# Nanobody substitutions against a Rhodococcus DUF3263 protein

A tryptophan, the only one in the target, lay in a helix just ahead of a glycine-rich loop at the site described here. The target was a DUF3263 domain-containing protein from Rhodococcus, and the binder was a 121-residue nanobody (VHH). All structures and binding effects below were inferred by computation, not measured.

Target sequence: MDSYDQALLDFALQWSAYGGGDYCIFTEFGIPPVTFYERVLGMVEKRFASGLDLPTKQHLQDHCLAKLSILQISMPTA

Starting nanobody: QVQLVESGGGLVQAGGSLRLSCAASGFTISSSLLAWYRQAPGKEREWVAAIQSDKSLTRYADSVKGRFTISRDNAKNTVYLQMNSLKPEDTAVYYCNVQIPITEPDMIWYWGQGTQVTVSA

Here is the predicted structure of the unmutated complex.
């Protein structure tokens, strides 16, 4: 896991208890929130050596899935 | 009612150019984070470009950097994607995405219906 990916993970951990910090993500990381949460979810689901215990991994997975569900409320419809 | 309508897609030869538009109605884009995503058949949706509400911060995926330019026209309530030096790999349905701050702490994202871009060799 490179330093950029570790920073994404650390930010998600830091802000998940406060609603996620979504307004800051683009400024901090140069990617939109949808892409941010997709990458964090991918890292949590893969076997990267992150040092996170299972409850923390499950918390992050749940957080990312909840955000991605909200971010897709307005999917294209007629 | 919030609506996003993409246009400007079509068939173009490699090396060609297209300009995509995304016209917004039911809200004003001036305070929104604006993004373009694309999805090719059988692939995951991929971020392409984004522009912050104050027009000073733009970012691009590495695969399009230097070839694509995102912009906005707040007076026309429209976001654009100028695509130059197109490659067959750019073939996809392109979606615009607009973030509208409604309430704290959550944002609501809006997606358009998509416009097809096909780049032939």
């Amino acid at each position: 896991m490179d330093s950029y990916d570790q920073a994404l993970l650390d930010f998600a951990l830091q802000w998940s208890a406060y609603g996620g910090g979504d307004y800051c993500i683009f400024t901090e990381f140069g990617i939109p929130p949808v892409t941010f949460y997709e990458r964090v979810l991918g890292m949590v689901e893969k076997r990267f050596a992150s040092g996170l215990d299972l409850p923390t991994k499950q918390h992050l997975q749940d957080h990312c899935l909840a955000k991605l569900s909200i971010l897709q409320i307005s999917m294209p419809t007629a | 009612q919030v609506q996003l309508v993409e246009s400007g897609g079509g068939l173009v030869q490699a090396g060609g150019s297209l300009r995509l538009s995304c016209a917004a109605s039911g809200f004003t884009i001036s305070s929104s984070l604006l993004a373009w995503y694309r999805q090719a058949p059988g692939k995951e949706r991929e971020w392409v470009a984004a522009i912050q509400s104050d027009k000073s911060l733009t970012r691009y995926a590495d695969s399009v950097k230097g070839r694509f330019t995102i912009s906005r026209d707040n007076a026309k309530n429209t976001v654009y994607l100028q695509m130059n030096s197109l490659k067959p790999e750019d073939t996809a349905v392109y979606y615009c995405n607009v973030q509208i701050p409604i309430t704290e702490p959550d944002m609501i994202w809006y997606w358009g219906q998509g416009t097809q871009v096909t780049v032939s060799a």

Numbering ran sequentially along each chain, without an antibody scheme, and residues belong to the binder unless marked as the target's. Each mutant was made from, and compared with, the best design so far, called the parent.

## The CDR2 and CDR3 loops

Arg59Tyr/Asp106Glu/Tyr110Leu changed one CDR2 and two CDR3 residues of the starting design, which had no reliable pose from which to read contacts. Once these substitutions were introduced, the nanobody became a weaker predicted binder. It still lacked a settled pose, so contacts could not explain the decline.

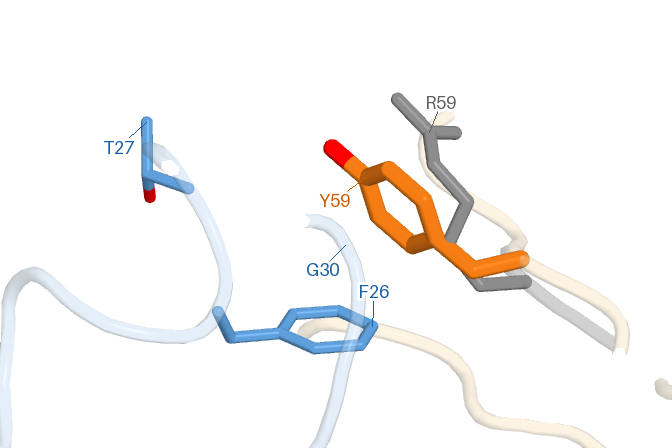
Arg59Tyr, with the old side chain in gray, the new one in orange, and target Phe26, Thr27 and Gly30 in blue. These views use one predicted model apiece and draw its polar contacts as dashes; the discussion ignores those that don't recur across predictions.

Gln99Tyr replaced a glutamine at the start of CDR3, whose contacts were likewise undefined. The predicted outcome was a gain of affinity, and this mutant became the parent. The nanobody now had a definite pose, with Tyr99 lying against target Pro32, Pro33 and Val34 and hydrogen bonding to that valine's backbone. Aromatic rings pack well on prolines, so tyrosine probably supplied both a matching surface and a hydroxyl to fix its position.

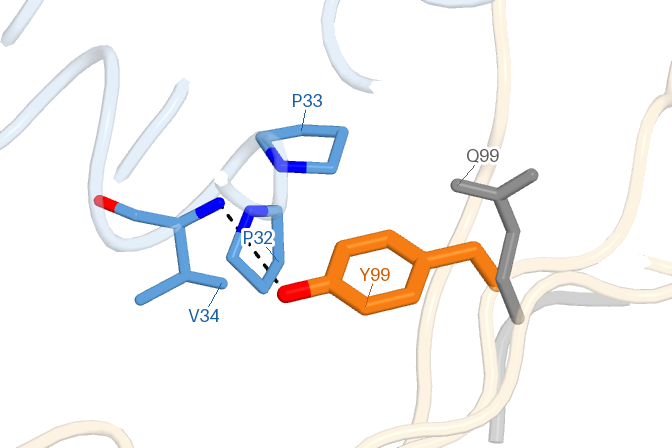
Gln99Tyr beside target Pro32, Pro33 and Val34.

## Around the target's proline pair

Leu33Met/Asn97Tyr/Asp106Ser altered a CDR1 leucine resting on target Phe26 and Pro33, an asparagine grazing target Val34, and an aspartate that formed a salt bridge with target Lys67 but lay near target Asp22. The prediction placed this mutant far below the parent. No dependable pose remained. A bulky residue at 97 may have crowded the patch used by Tyr99, though its effect was not isolated.

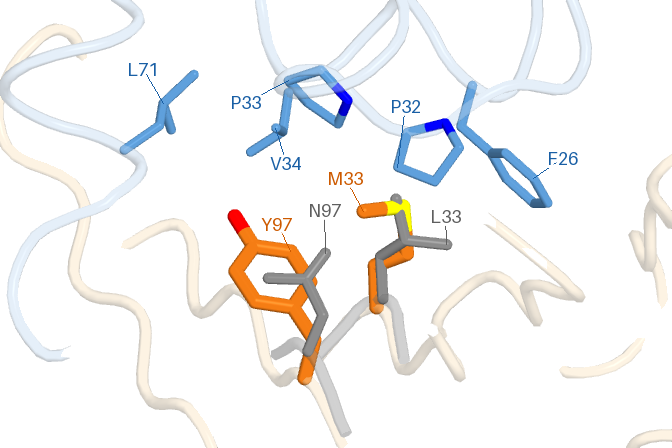
Leu33Met and Asn97Tyr with target Phe26, Pro32, Pro33, Val34 and Leu71.

Leu57Val/Tyr99Pro shortened a CDR2 leucine touching target Phe26 and replaced the tyrosine on the target's proline pair. Following these substitutions, the nanobody was expected to bind much more weakly, and its placement became uncertain. Proline offers neither an aromatic face nor a hydroxyl and restricts the backbone, making it the likelier cause.

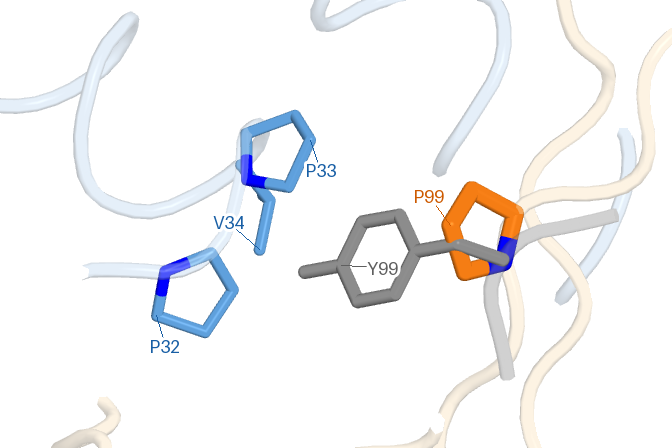
Tyr99Pro beside target Pro32, Pro33 and Val34.

Thr103Glu/Met107Asn/Trp109Met fell entirely within CDR3. Thr103 had brushed target Tyr23, while Met107 lay against target Asp22 and Tyr23 and made a backbone hydrogen bond to the aspartate. Trp109 had spanned target Pro33, Val34, Tyr37 and Lys67. Modelling indicated impaired binding, with no clear pose. Lost nonpolar surface at 107 and 109 was a plausible reason, as was a new negative charge in the vicinity of target Asp22.

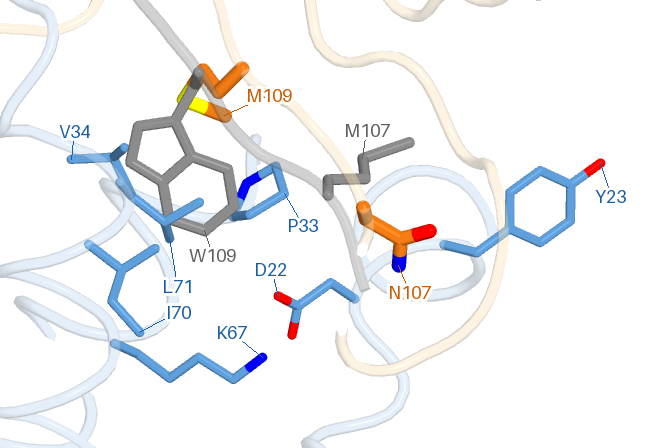
Trp109Met and Met107Asn with target Asp22, Tyr23, Pro33, Val34, Lys67, Ile70 and Leu71.

Ala35Pro/Tyr99Leu/Asp106Gly changed a CDR1 alanine just reaching target Pro32, the tyrosine bonded to target Val34, and the aspartate paired with target Lys67. With these in place, the nanobody became a far weaker predicted binder and could not be positioned reliably. Each substitution was suspect: proline can distort a strand, leucine has no hydroxyl, and glycine loosens a loop.

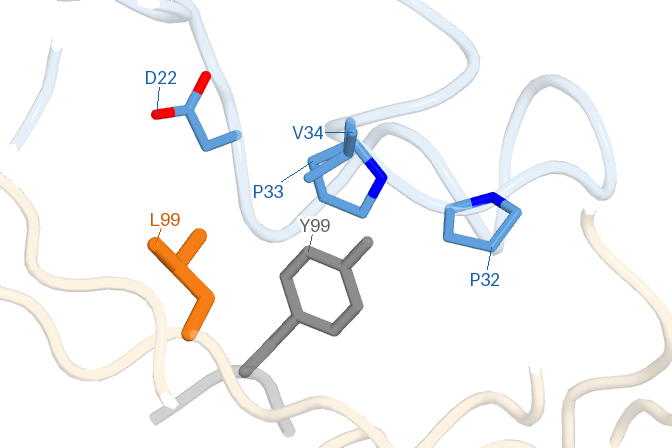
Tyr99Leu with target Asp22, Pro32, Pro33 and Val34.

## The tip and base of CDR3

Pro105His/Asp106Ser/Tyr110Phe replaced a proline that lay on target Gly19 and Gly21 and shared backbone hydrogen bonds with target Asp22 and Tyr23. Asp106 had sat near both Lys67 and Asp22 of the target, and Tyr110 had skimmed target Ile73. The computed result was a gain of affinity, and all three substitutions were carried into the new parent.

His105 reached target Trp15 and Tyr18 while keeping the backbone bond with target Asp22. Ser106 hydrogen bonded to the backbone of target Gly19, and Phe110 had no lasting contact. The new aromatic packing, the serine's bond and relief of repulsion between the aspartates probably outweighed the lost salt bridge, although their shares could not be separated.

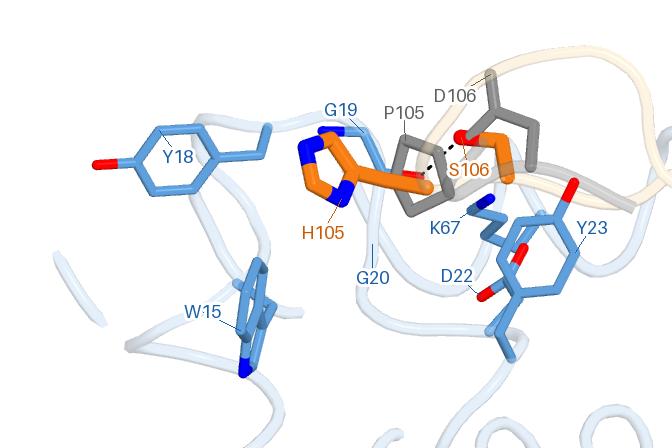
Pro105His and Asp106Ser with target Trp15, Tyr18, Gly19, Gly20, Asp22, Tyr23 and Lys67.

Tyr99Ser exchanged the ring covering target Pro32, Pro33 and Val34 for a short hydroxyl-bearing side chain. Its predicted affinity fell below the parent's. Ser99 only grazed target Pro33 and made no bond to target Val34. Binder Tyr37 also lost its packing on target Pro32, while Leu57 picked up target Thr27. This single substitution suggested that a hydroxyl was insufficient without the ring's reach and surface.

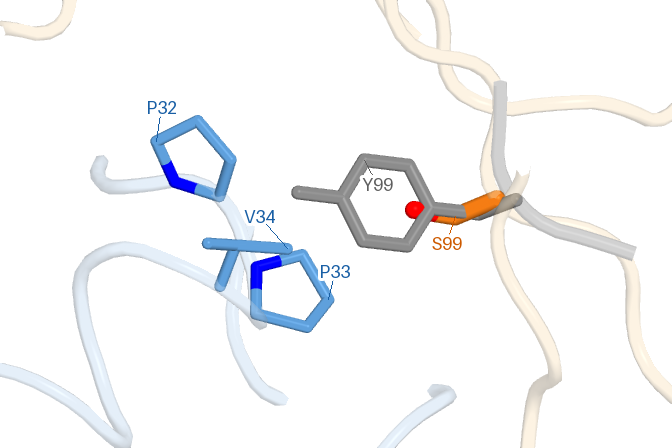
Tyr99Ser beside target Pro32, Pro33 and Val34.

Tyr99Leu/Ser106Val/Phe110Trp replaced the same tyrosine, the serine bonded to target Gly19, and a phenylalanine with no regular partner. Afterwards, the nanobody was predicted to bind much more weakly. Neither Leu99 nor Val106 held a contact, and Trp110 scarcely reached target Ser74. Pro101, His105 and Trp109 lost their packing on target Tyr23, Tyr18 and Tyr37, respectively. Removing hydrogen-bonding side chains at both base and tip may have loosened the whole loop.

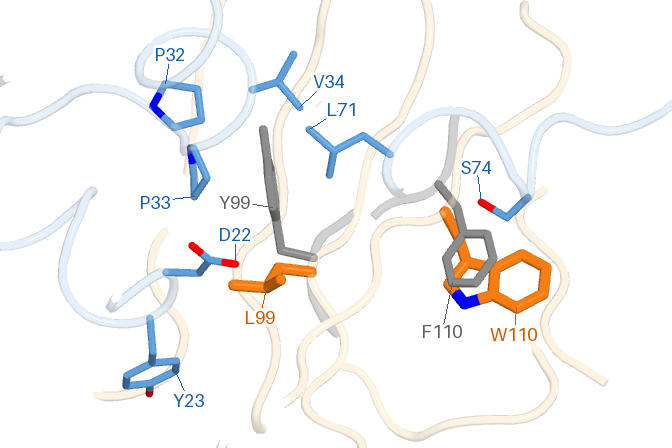
Tyr99Leu and Phe110Trp with target Asp22, Tyr23, Pro32, Pro33, Val34, Leu71 and Ser74.

Ile102Tyr/His105Val/Met107Gln changed an isoleucine lightly touching target Tyr23, the histidine on target Trp15 and Tyr18, and the methionine on target Asp22 and Tyr23. The model indicated severely impaired binding and gave no trustworthy pose. Valine may have been too short to replace the histidine ring, and glutamine too polar to replace methionine, but no single cause could be assigned.

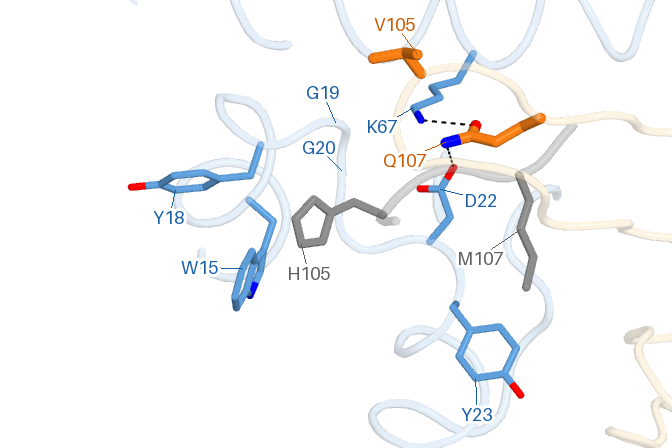
Met107Gln and His105Val with target Trp15, Tyr18, Gly19, Gly20, Asp22, Tyr23 and Lys67.

## The face spanning target Phe26 to Val34

Ser53Ala removed the hydroxyl from a CDR2 residue with no persistent target contact. Once it was introduced, the nanobody was neither a tighter nor a weaker predicted binder, and the parent was kept. Ala53 also stayed clear of the target, which probably explained the tolerance, although Phe110 gained packing on target Ile73.

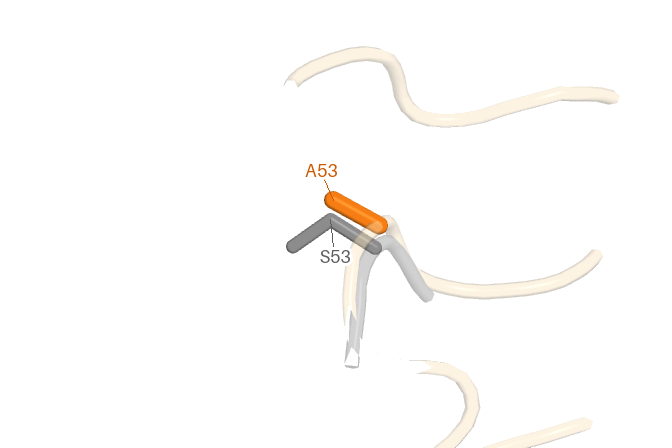
Ser53Ala, with no target residue near enough to be drawn.

Leu57Tyr/Tyr99Phe enlarged the leucine on target Phe26 and removed the hydroxyl bonded to target Val34. The predicted outcome was a large loss of affinity. Tyr57 still met target Phe26, Phe99 still covered target Pro32, Pro33 and Val34, and Phe110 gained target Ser74, but the hydrogen bond from position 99 was gone. That pointed to the hydroxyl as important, though the added bulk at 57 could have contributed.

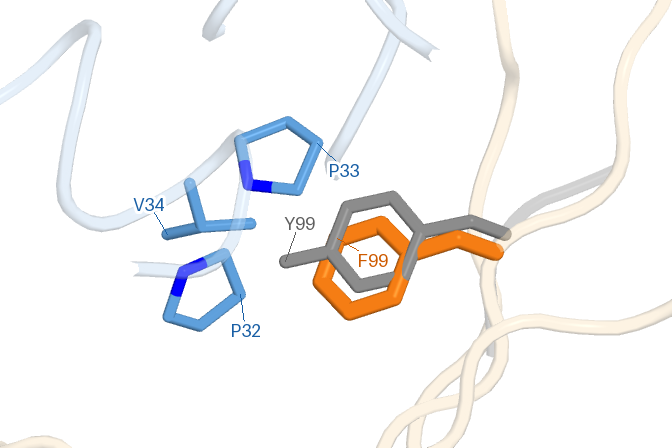
Tyr99Phe beside target Pro32, Pro33 and Val34.

Leu33Tyr/Tyr99Leu/Ile108Phe altered the leucine seated on target Phe26, Pro32 and Pro33, the tyrosine sharing those prolines, and an isoleucine against target Ile70. The calculation put this mutant far below the parent, without a well-defined pose. Every mutant carrying Leu99 had fared badly, always alongside other substitutions, and here the larger rings at 33 and 108 may have added crowding.

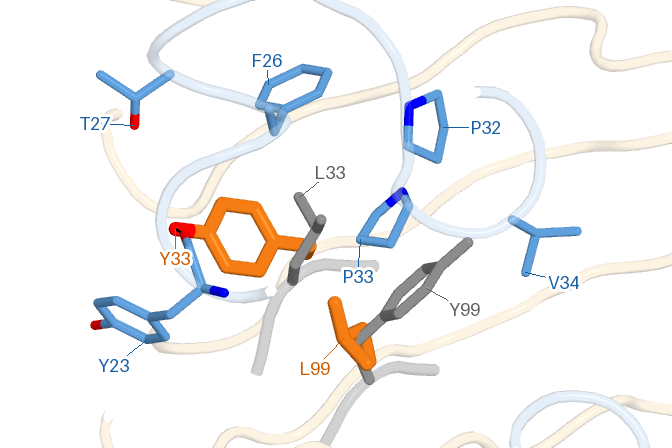
Leu33Tyr and Tyr99Leu with target Tyr23, Phe26, Thr27, Pro32, Pro33 and Val34.

Asn97Trp put a large ring where asparagine had made only glancing contact with target Val34. Following this substitution, the nanobody was expected to bind far more weakly. Trp97 itself packed against target Pro32, Pro33 and Val34. However, Leu33 lost target Pro33, Ala35 lost target Pro32, and binder Tyr37 lost its hydrogen bond to the backbone of target Thr35. The tryptophan apparently made its contacts by displacing neighbours that fitted better.

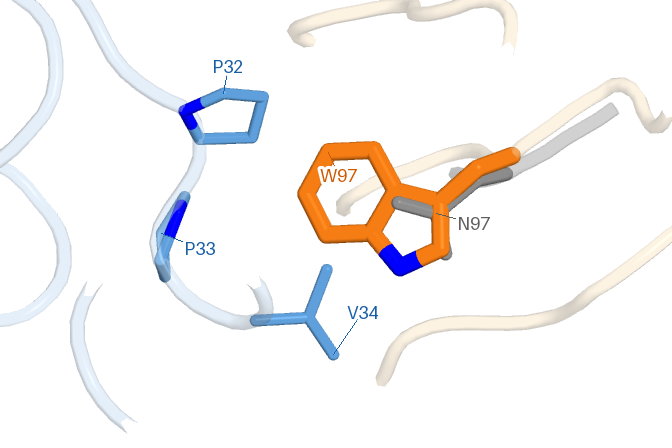
Asn97Trp beside target Pro32, Pro33 and Val34.

Leu33Tyr/Ile102Val/Met107Val changed the leucine on the target's Phe26 and proline pair, the isoleucine brushing target Tyr23, and the methionine on target Asp22 and Tyr23. Modelled binding was greatly impaired, and no firm pose emerged. As in earlier mutants, tyrosine may have been too large at 33, or the replacement at 107 unable to match methionine's long nonpolar chain.

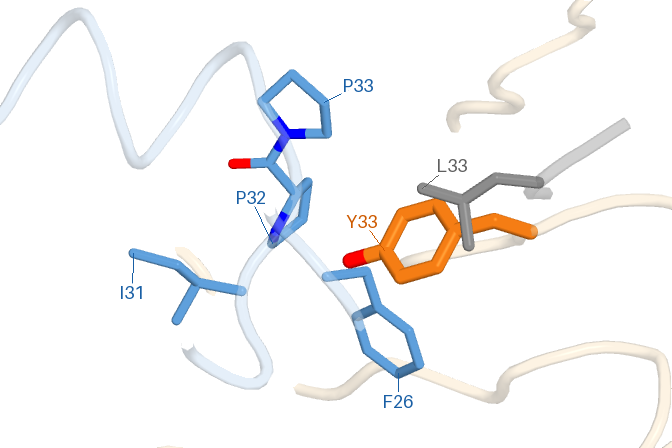
Leu33Tyr with target Phe26, Ile31, Pro32 and Pro33.

Gln52Pro/Arg59Gln replaced two CDR2 residues lying against target Phe26, with Arg59 also meeting target Gly30. With this pair introduced, the nanobody became a weaker predicted binder. Both new residues kept those contacts, but Leu33, Ala35 and Leu57 lost their packing on target Pro33, Pro32 and Phe26, respectively. The losses suggested a shift of the whole face, perhaps because proline reshaped CDR2.

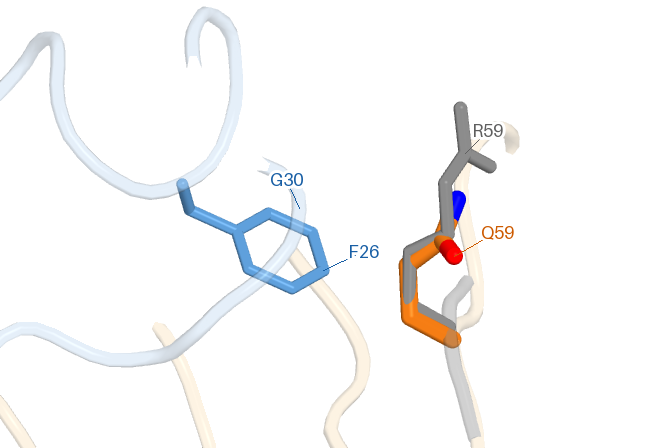
Arg59Gln beside target Phe26 and Gly30.

## Around target Tyr18 and Tyr23

His105Ile/Phe110Tyr exchanged the histidine on target Trp15 and Tyr18 and restored tyrosine where Phe110 had no stable contact. The computed result was a loss of affinity. Ile105 retained target Tyr18 and the backbone bond with target Asp22 but no longer reached target Trp15. Tyr110 skimmed target Ile73, and Leu57 gained target Thr27. A flat ring at 105 probably bridged the target's aromatic residues better than a branched chain did.

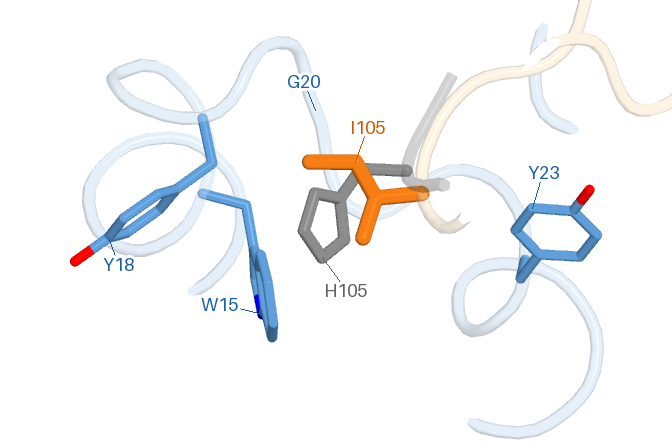
His105Ile with target Trp15, Tyr18, Gly20 and Tyr23.

Lys55Gly/Ile102Phe changed a CDR2 lysine with no regular target partner and the isoleucine at the edge of target Tyr23. The prediction placed this mutant above the parent, and both substitutions were kept. Gly55 made no steady contact, while the backbones of Phe102 and Ser106 each gained a hydrogen bond to target Tyr23. Because these bonds came from the main chain, the benefit may have reflected a better seated loop, though an indirect effect of Gly55 could not be excluded.

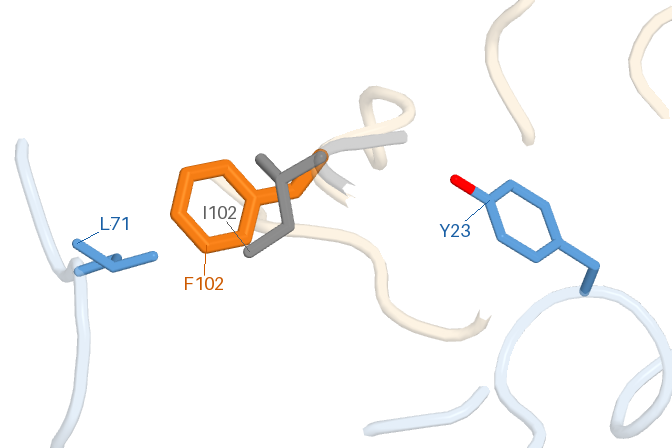
Ile102Phe with target Tyr23 and Leu71.

## The whole interface

The best design was Lys55Gly/Gln99Tyr/Ile102Phe/Pro105His/Asp106Ser/Tyr110Phe. It was predicted to bind far better than the starting nanobody, with a confidently modelled interface.

Final nanobody: QVQLVESGGGLVQAGGSLRLSCAASGFTISSSLLAWYRQAPGKEREWVAAIQSDGSLTRYADSVKGRFTISRDNAKNTVYLQMNSLKPEDTAVYYCNVYIPFTEHSMIWFWGQGTQVTVSA

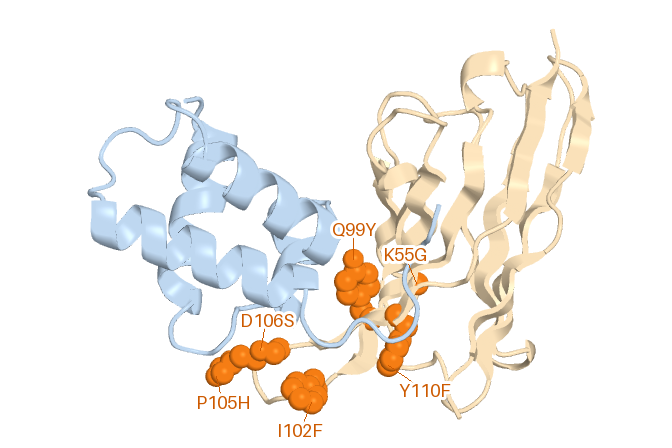
The whole final complex, with the target in pale blue, the binder in pale orange, and side chains that differ from the start as orange spheres.

The predictions most clearly favored tyrosine at 99, with its ring on target Pro32, Pro33 and Val34 and its hydroxyl bonded to the valine's backbone. Leu33, Ala35 and Trp109 surrounded the same patch with nonpolar surface, as did framework Tyr37, Trp47 and Trp111. Framework Arg45 paired with target Glu38, although no framework position was varied. Target Phe26 was covered by Leu33, Ala50, Gln52, Leu57 and Arg59.

Along the target's glycine-rich loop, the favored combination was histidine at 105 against target Trp15 and Tyr18, a small uncharged hydrogen-bonding residue at 106, and methionine at 107 against target Asp22 and Tyr23. Phenylalanine at 102, together with glycine at 55, accompanied further backbone bonding to target Tyr23. These preferences all rested on combined substitutions.

The predictions disfavored losing either the ring or the hydroxyl at 99 and placing a bulky aromatic at 97. With less certainty, they also argued against tyrosine at 33, proline at 35 or 52, and smaller side chains at 107 and 109.